# Antibody substitutions against a bacterial CheY-like chemotaxis protein

Target sequence: MKPIKILLVEDNEGDIVLTCDALEDCRIVNEVTVIRDGESAINFFKNLKDKDSRPDLVLLDINLPKKNGIEVLIFLKNNETYKQMPVIMLTTSSSEKDITLSYKNYANCYITKPIEVAEFMEAITKIEEFWFNIVTIPQR

Starting Fv, numbered sequentially along each chain: VH: DVKLQESGGGLVQPGGSLKLSCAASGFTFSSYRMSWVRQTPEKRLEWVAYINIDGSNTYYPDTVKGRFTISRDNAKNTLYLQMNSLKEDTAMYYCARIDTSYYPGLHMDVWGAGTTVTVSS VL: DIQMTQSPSSLSASLGGKVTITCKASQDIPSFLAWYQHKPGKGPRLLIHYANRLQPGIPSRFSGSGSGRDYSFSISNLEPEDIATYYCLQDFSDYTFGGGTKLEIK

Computed backbone of the complex, before any changes:
Amino acid sequence: MKPIKILLVEDNEGDIVLTCDALEDCRIVNEVTVIRDGESAINFFKNLKDKDSRPDLVLLDINLPKKNGIEVLIFLKNNETYKQMPVIMLTTSSSEKDITLSYKNYANCYITKPIEVAEFMEAITKIEEFWFNIVTIPQR
Amino acid sequence: DVKLQESGGGLVQPGGSLKLSCAASGFTFSSYRMSWVRQTPEKRLEWVAYINIDGSNTYYPDTVKGRFTISRDNAKNTLYLQMNSLKEDTAMYYCARIDTSYYPGLHMDVWGAGTTVTVSS
Amino acid sequence: DIQMTQSPSSLSASLGGKVTITCKASQDIPSFLAWYQHKPGKGPRLLIHYANRLQPGIPSRFSGSGSGRDYSFSISNLEPEDIATYYCLQDFSDYTFGGGTKLEIK
């Protein structure tokens, strides 16, 4: 069984550890690549050679160095190759502006990170259950 | 057991051509992206070609682009490297399998023992 | 093109000791870095991918670390079979190998 390929774009080390730990505990075998700034995230996609290198799903924070998560989202959703790929905003921002701009730019989902560790882990578990067990994702 | 075996190396004159082959066994060849990497006499490793599983995507560094052509025959489990207009290309040439078991899998997990190409007048 | 600067070019160490090899990239390569062992007459052997992920069957005395542009590879409890040349490889944008490090024991 092939692992599910997840790209986590996040610069906060605590959140990276929590997200990776929660995904490691999931029933579905997955493999996580972590990128810590928006510029490197865009370059990751520009450097991909074929569809076997593409992630199945992107977890994207807005507050990133160099280029922010909205800029990454816009890049992905304006690209004919990547626009159908699920992009889930997972971020501390609860501002109406960020939510509206994310959906205007075709984010598939927007999740405000819980403050409490237990709720954060539960949110990641629910993402896994919904997107990998219930939802049919386009082939990459 | 997974094996890659290169052949076709030899002595060739500048401006000449040579075609390398790599026989694969012990794995489903058509499921793996493949590459060629060379080791120069100075012991530097240099990537020279990449091919995806069906041959529809190929990539080369500028040093060999236009002179080298990577190809594959999935029915024969064989990878090829056509080398034309040979010049400063003396090296040990390795066939290498690109790992598909790990994301993001561009690194090479299985290599052959290599075949030597010598370009001399 | 991403340049990889590997150091040192050679080193000598005692059995049972520890050595560390470094690679520096000319730009960020967010952990897209592998370490290879190469012995004469054989093809290179993949030890580590994604900066710190050990390949199956590779002893835990091999380790990797680093992020961004700066990466390290260590061998602890050196054994005679560790005599080899070691290379880093970035696989973030095409492929670039480091210049190699020749390890000798004693």

All structures and binding effects described here are computed, not measured.

## Light CDR3

What happens on changing light aspartate 94 to tyrosine?

Result: The mutant ranks far lower than the starting design, which remains the reference. Light Asp94 forms a salt bridge with target Lys49. Tyrosine lacks that charge, which may be partly why the mutant cannot be placed reliably on the target.

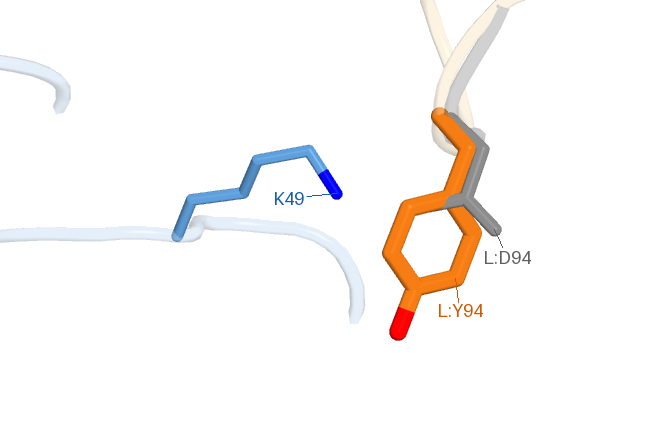
Light aspartate 94 (gray) to tyrosine (orange), overlaid on the reference pose near target Lys49 (blue). The close-ups each come from a single predicted structure, whose polar contacts are dashed; the text goes by what most predictions agree on, which may be fewer bonds.

What about light serine 93 to glycine?

Result: Computed binding goes up, and this mutant becomes the reference. Serine grazes target Asn47, while glycine grazes both Asn47 and Lys49. Such faint contacts explain little; glycine's backbone freedom may help the loop settle.

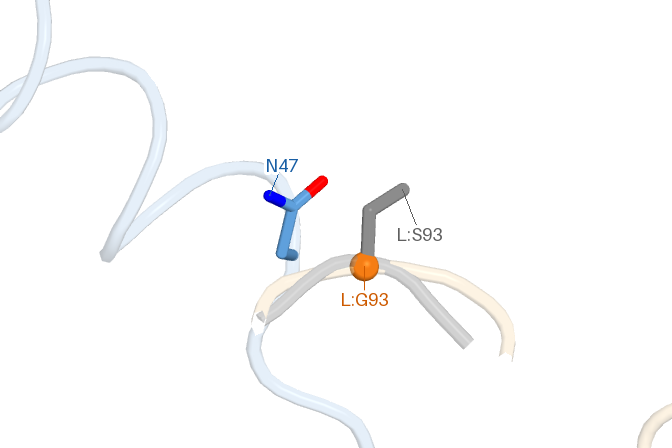
Light serine 93 to glycine, beside target Asn47.

How does light phenylalanine 92 to glutamine fare?

Result: The predicted effect is strongly negative. Light Phe92 rests against target Asn43 and Phe44, and its backbone hydrogen-bonds to Asn47. Glutamine yields no dependable complex, suggesting that this helix favors an aromatic partner.

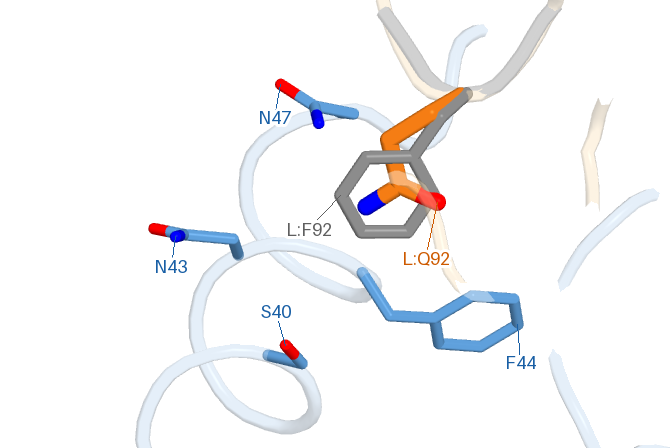
Light phenylalanine 92 to glutamine, overlaid on the reference pose near target Ser40, Asn43, Phe44 and Asn47.

What follows from light tyrosine 95 to tryptophan?

Result: The mutant greatly underperforms in silico. Light Tyr95 has no lasting target contact, yet tryptophan leaves the binding arrangement uncertain. Contacts do not explain this.

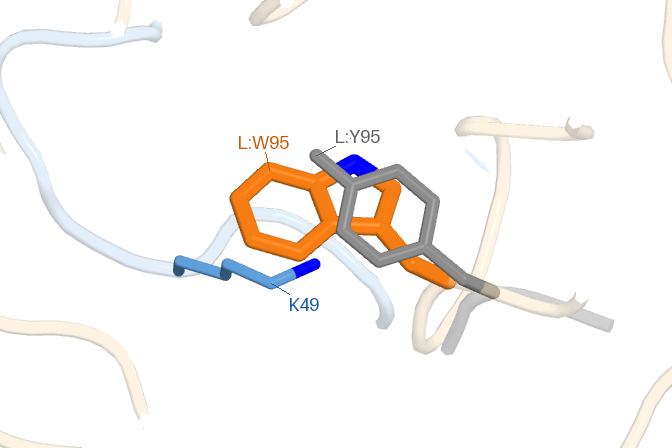
Light tyrosine 95 to tryptophan, with target Lys49.

## Heavy CDR2 and the CDR3 loops

What if heavy tyrosine 59 to arginine, heavy serine 101 to tyrosine and light phenylalanine 92 to tryptophan come together?

Result: Computed binding falls sharply. Heavy Arg59 still lies against target Lys49 but loses the hydrogen bond to its backbone. Heavy Tyr101 reaches target Lys2 and Pro3, and light Trp92 extends to target Ile35. Meanwhile, light Asp94 loses its salt bridge and heavy Pro104 leaves target Phe44. The losses may outweigh the gains, though no single substitution can be blamed.

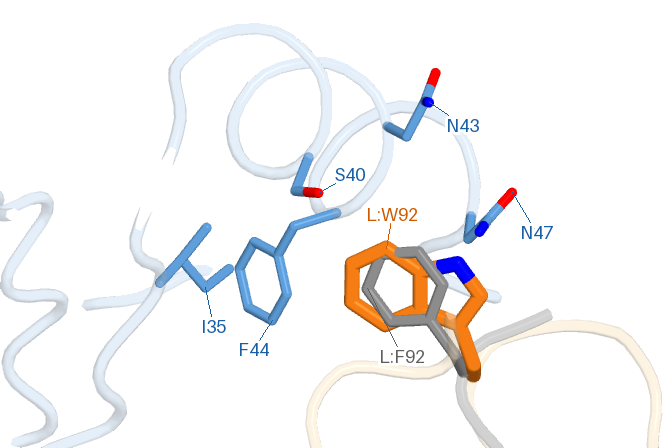
Light phenylalanine 92 to tryptophan, with target Ile35, Ser40, Asn43, Phe44 and Asn47.

How do heavy tyrosine 50 to phenylalanine, heavy isoleucine 53 to lysine and heavy leucine 106 to methionine fare together?

Result: The combination is predicted to be beneficial and becomes the reference. Heavy Phe50 gives up a hydrogen bond to target Asp50 but stays against Lys49. Heavy Lys53 turns a faint contact with target Asp52 into a salt bridge, and heavy Met106 settles against target Lys49, which leucine only brushes. Charge pairing and closer packing may both contribute.

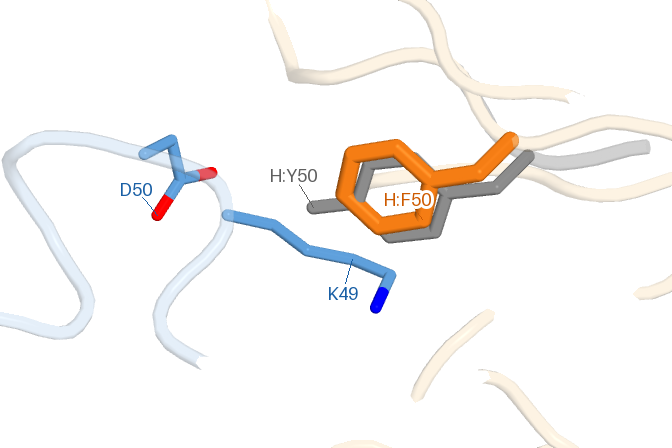
Heavy tyrosine 50 to phenylalanine, beside target Lys49 and Asp50.

What does heavy proline 104 to asparagine do?

Result: It is predicted to be roughly neutral, and the reference keeps proline. Packing against target Thr33 and Phe44 gives way to hydrogen bonds with Thr33 and the Val32 backbone, apparently an even trade.

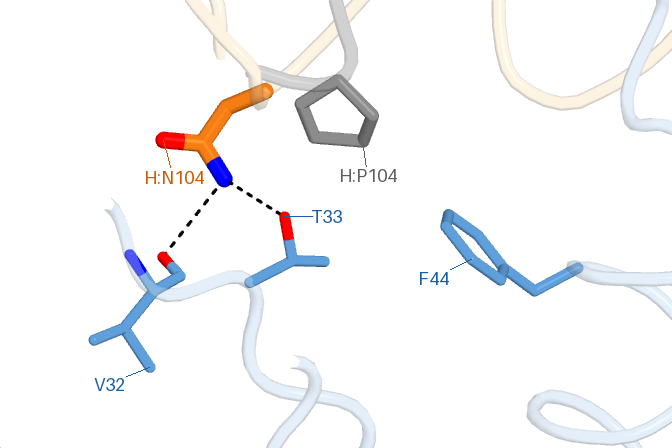
Heavy proline 104 to asparagine, with target Val32, Thr33 and Phe44.

What comes of pairing heavy asparagine 52 to serine with heavy tyrosine 59 to histidine?

Result: The mutant ranks higher and becomes the reference. Both smaller residues preserve the existing contacts: heavy Ser52 meets target Asp50, while heavy His59 lies against target Lys49 and hydrogen-bonds to its backbone. Elsewhere, heavy Lys53 and Tyr103 gain packing against target Asp52 and Arg54, respectively, so the pair's benefit may be indirect.

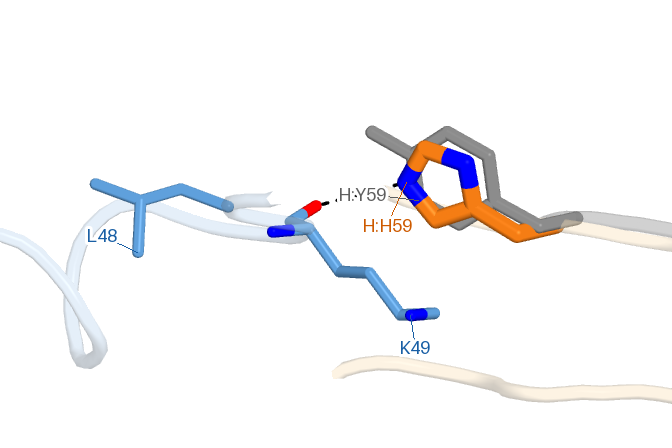
Heavy tyrosine 59 to histidine, near target Leu48 and Lys49.

What about heavy serine 101 to tryptophan?

Result: The predicted effect is negative. Serine only skims target Glu31, whereas tryptophan covers Met1, Lys2 and Pro3. However, heavy Tyr103 loses its contacts with target Lys5 and Thr33, suggesting that the added bulk unsettles a more useful neighbor.

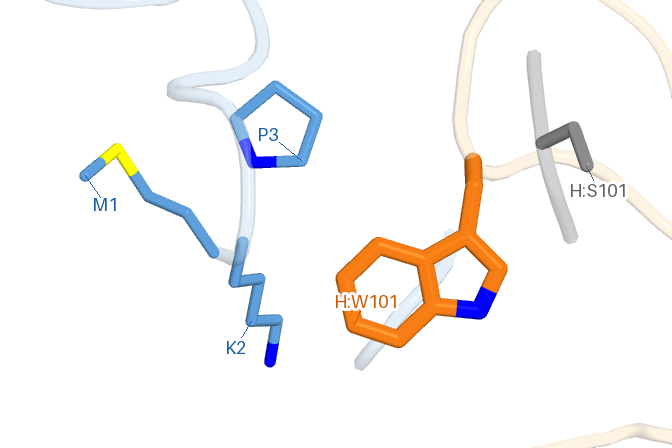
Heavy serine 101 to tryptophan, with target Met1, Lys2 and Pro3.

How does light aspartate 94 to glutamine compare with the reference?

Result: Computed binding goes down. Uncharged glutamine loses the salt bridge to target Lys49 and finds no stable replacement contact. Together with the tyrosine mutant, this points to a preference for negative charge here.

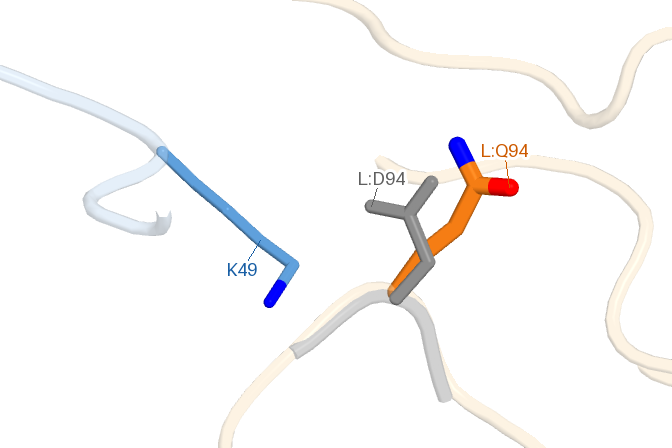
Light aspartate 94 to glutamine, with target Lys49.

What happens with heavy asparagine 57 to threonine, heavy tyrosine 103 to leucine and light glycine 93 to glutamine?

Result: The mutant underperforms in silico. Heavy Thr57 loses the packing against target Asp50. Heavy Leu103 keeps target Lys5, Thr33 and Pro55 but drops Glu31, Ser53, Arg54 and the hydrogen bonds. Light Gln93 gains packing against target Asn47. Leucine's smaller footprint is a plausible cause, but it is not tested alone.

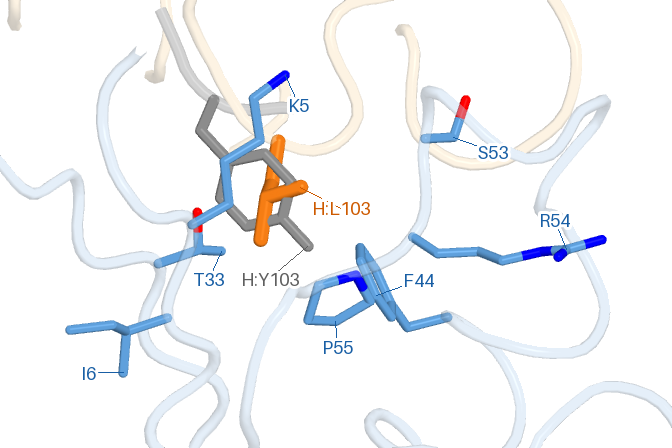
Heavy tyrosine 103 to leucine, with target residues including Lys5, Thr33, Ser53, Arg54 and Pro55.

What is the effect of heavy proline 104 to leucine?

Result: It is predicted to be deleterious. Proline's packing against target Thr33 and Phe44 disappears without replacement, and heavy Tyr103 releases target Ser53. Since asparagine is tolerated, keeping contact probably matters more than proline's rigidity.

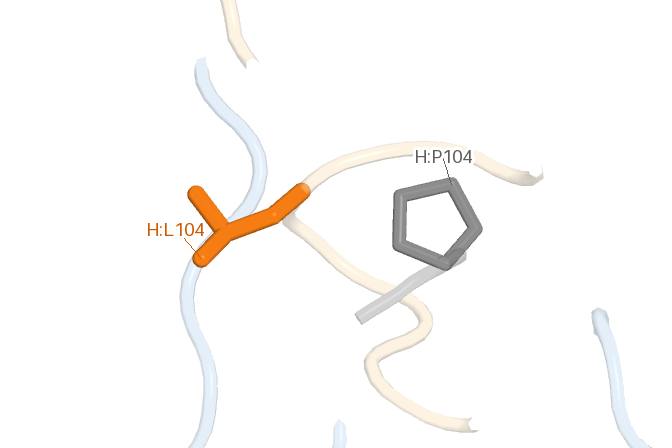
Heavy proline 104 to leucine, with the reference overlaid on the mutant's pose and no target residue close enough to draw.

## Around target Lys49 and Phe44

What does heavy phenylalanine 50 to leucine do?

Result: The mutant ranks far lower. Leucine still meets target Lys49, although heavy Asn57 loses its packing against target Asp50. That hardly explains so large a drop; the ring shared by tyrosine and phenylalanine may support the surrounding loops.

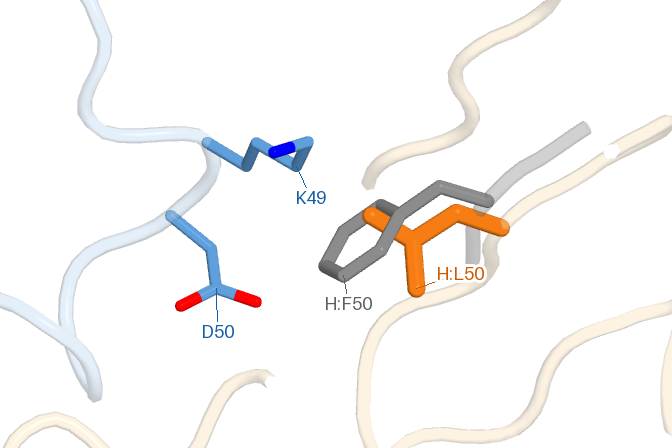
Heavy phenylalanine 50 to leucine, beside target Lys49 and Asp50.

How does heavy histidine 59 to asparagine fare?

Result: Computed binding declines. Asparagine only grazes target Lys49, losing the packing and the hydrogen bond to its backbone. It may be too short to do what both histidine and tyrosine do here.

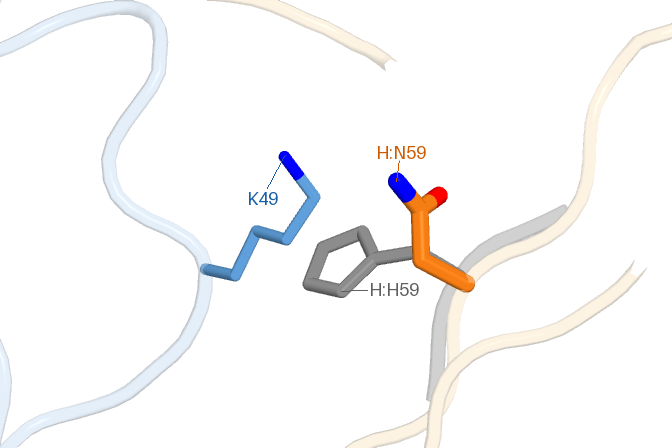
Heavy histidine 59 to asparagine, near target Lys49.

What if heavy phenylalanine 50 to valine, heavy tyrosine 103 to glutamine and light phenylalanine 92 to serine are combined?

Result: The combination is predicted to be strongly deleterious. It removes the rings lying against target Lys49, Thr33 and Phe44, respectively, and no reliable complex emerges. Lost aromatic packing is a likely cause, though the contributions cannot be separated.

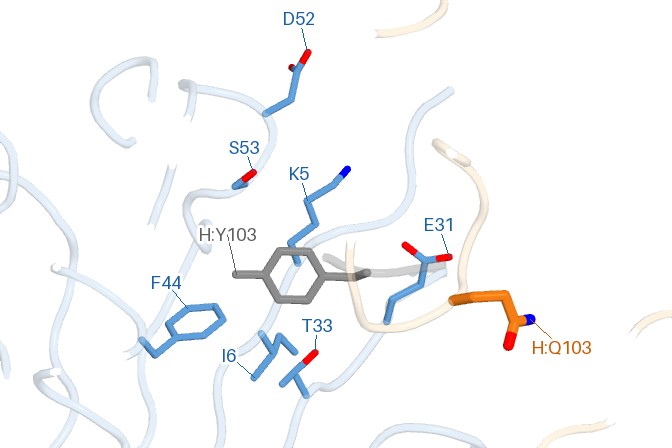
Heavy tyrosine 103 to glutamine, overlaid on the reference pose near target residues including Lys5, Glu31, Thr33 and Ser53.

## The whole interface

The best design carries light Gly93 and heavy Phe50, Ser52, Lys53, His59 and Met106. It ranks far higher than the start, and its interface is predicted with confidence.

Its sequence: VH: DVKLQESGGGLVQPGGSLKLSCAASGFTFSSYRMSWVRQTPEKRLEWVAFISKDGSNTHYPDTVKGRFTISRDNAKNTLYLQMNSLKEDTAMYYCARIDTSYYPGMHMDVWGAGTTVTVSS VL: DIQMTQSPSSLSASLGGKVTITCKASQDIPSFLAWYQHKPGKGPRLLIHYANRLQPGIPSRFSGSGSGRDYSFSISNLEPEDIATYYCLQDFGDYTFGGGTKLEIK

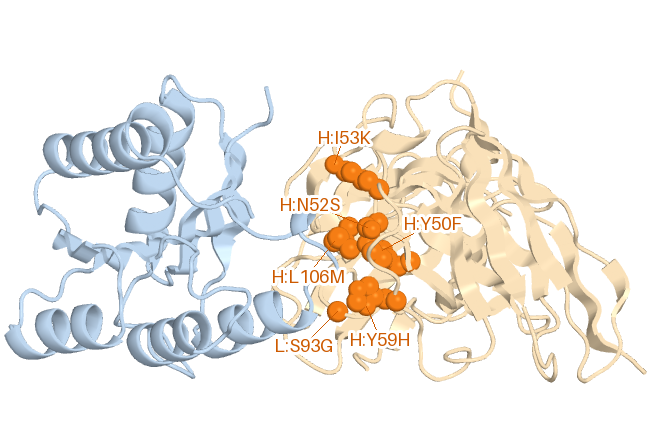
The final complex, with the target pale blue, the binder pale orange and side chains that differ from the start as orange spheres.

The predictions favor surrounding target Lys49 with a negative charge at light 94, an aromatic ring at heavy 50 and a hydrogen-bonding ring at heavy 59. Methionine at heavy 106, serine at heavy 52 and lysine at heavy 53, opposite target Asp52, also fit, though their support comes only from combined substitutions.

Around target Thr33 and Phe44, the predictions favor phenylalanine at light 92, a broad tyrosine ring at heavy 103, and proline or asparagine at heavy 104, with glycine at light 93 nearby. They argue against removing the charge at light 94, replacing the interface rings with nonaromatic side chains, and adding bulk at heavy 101 or light 95.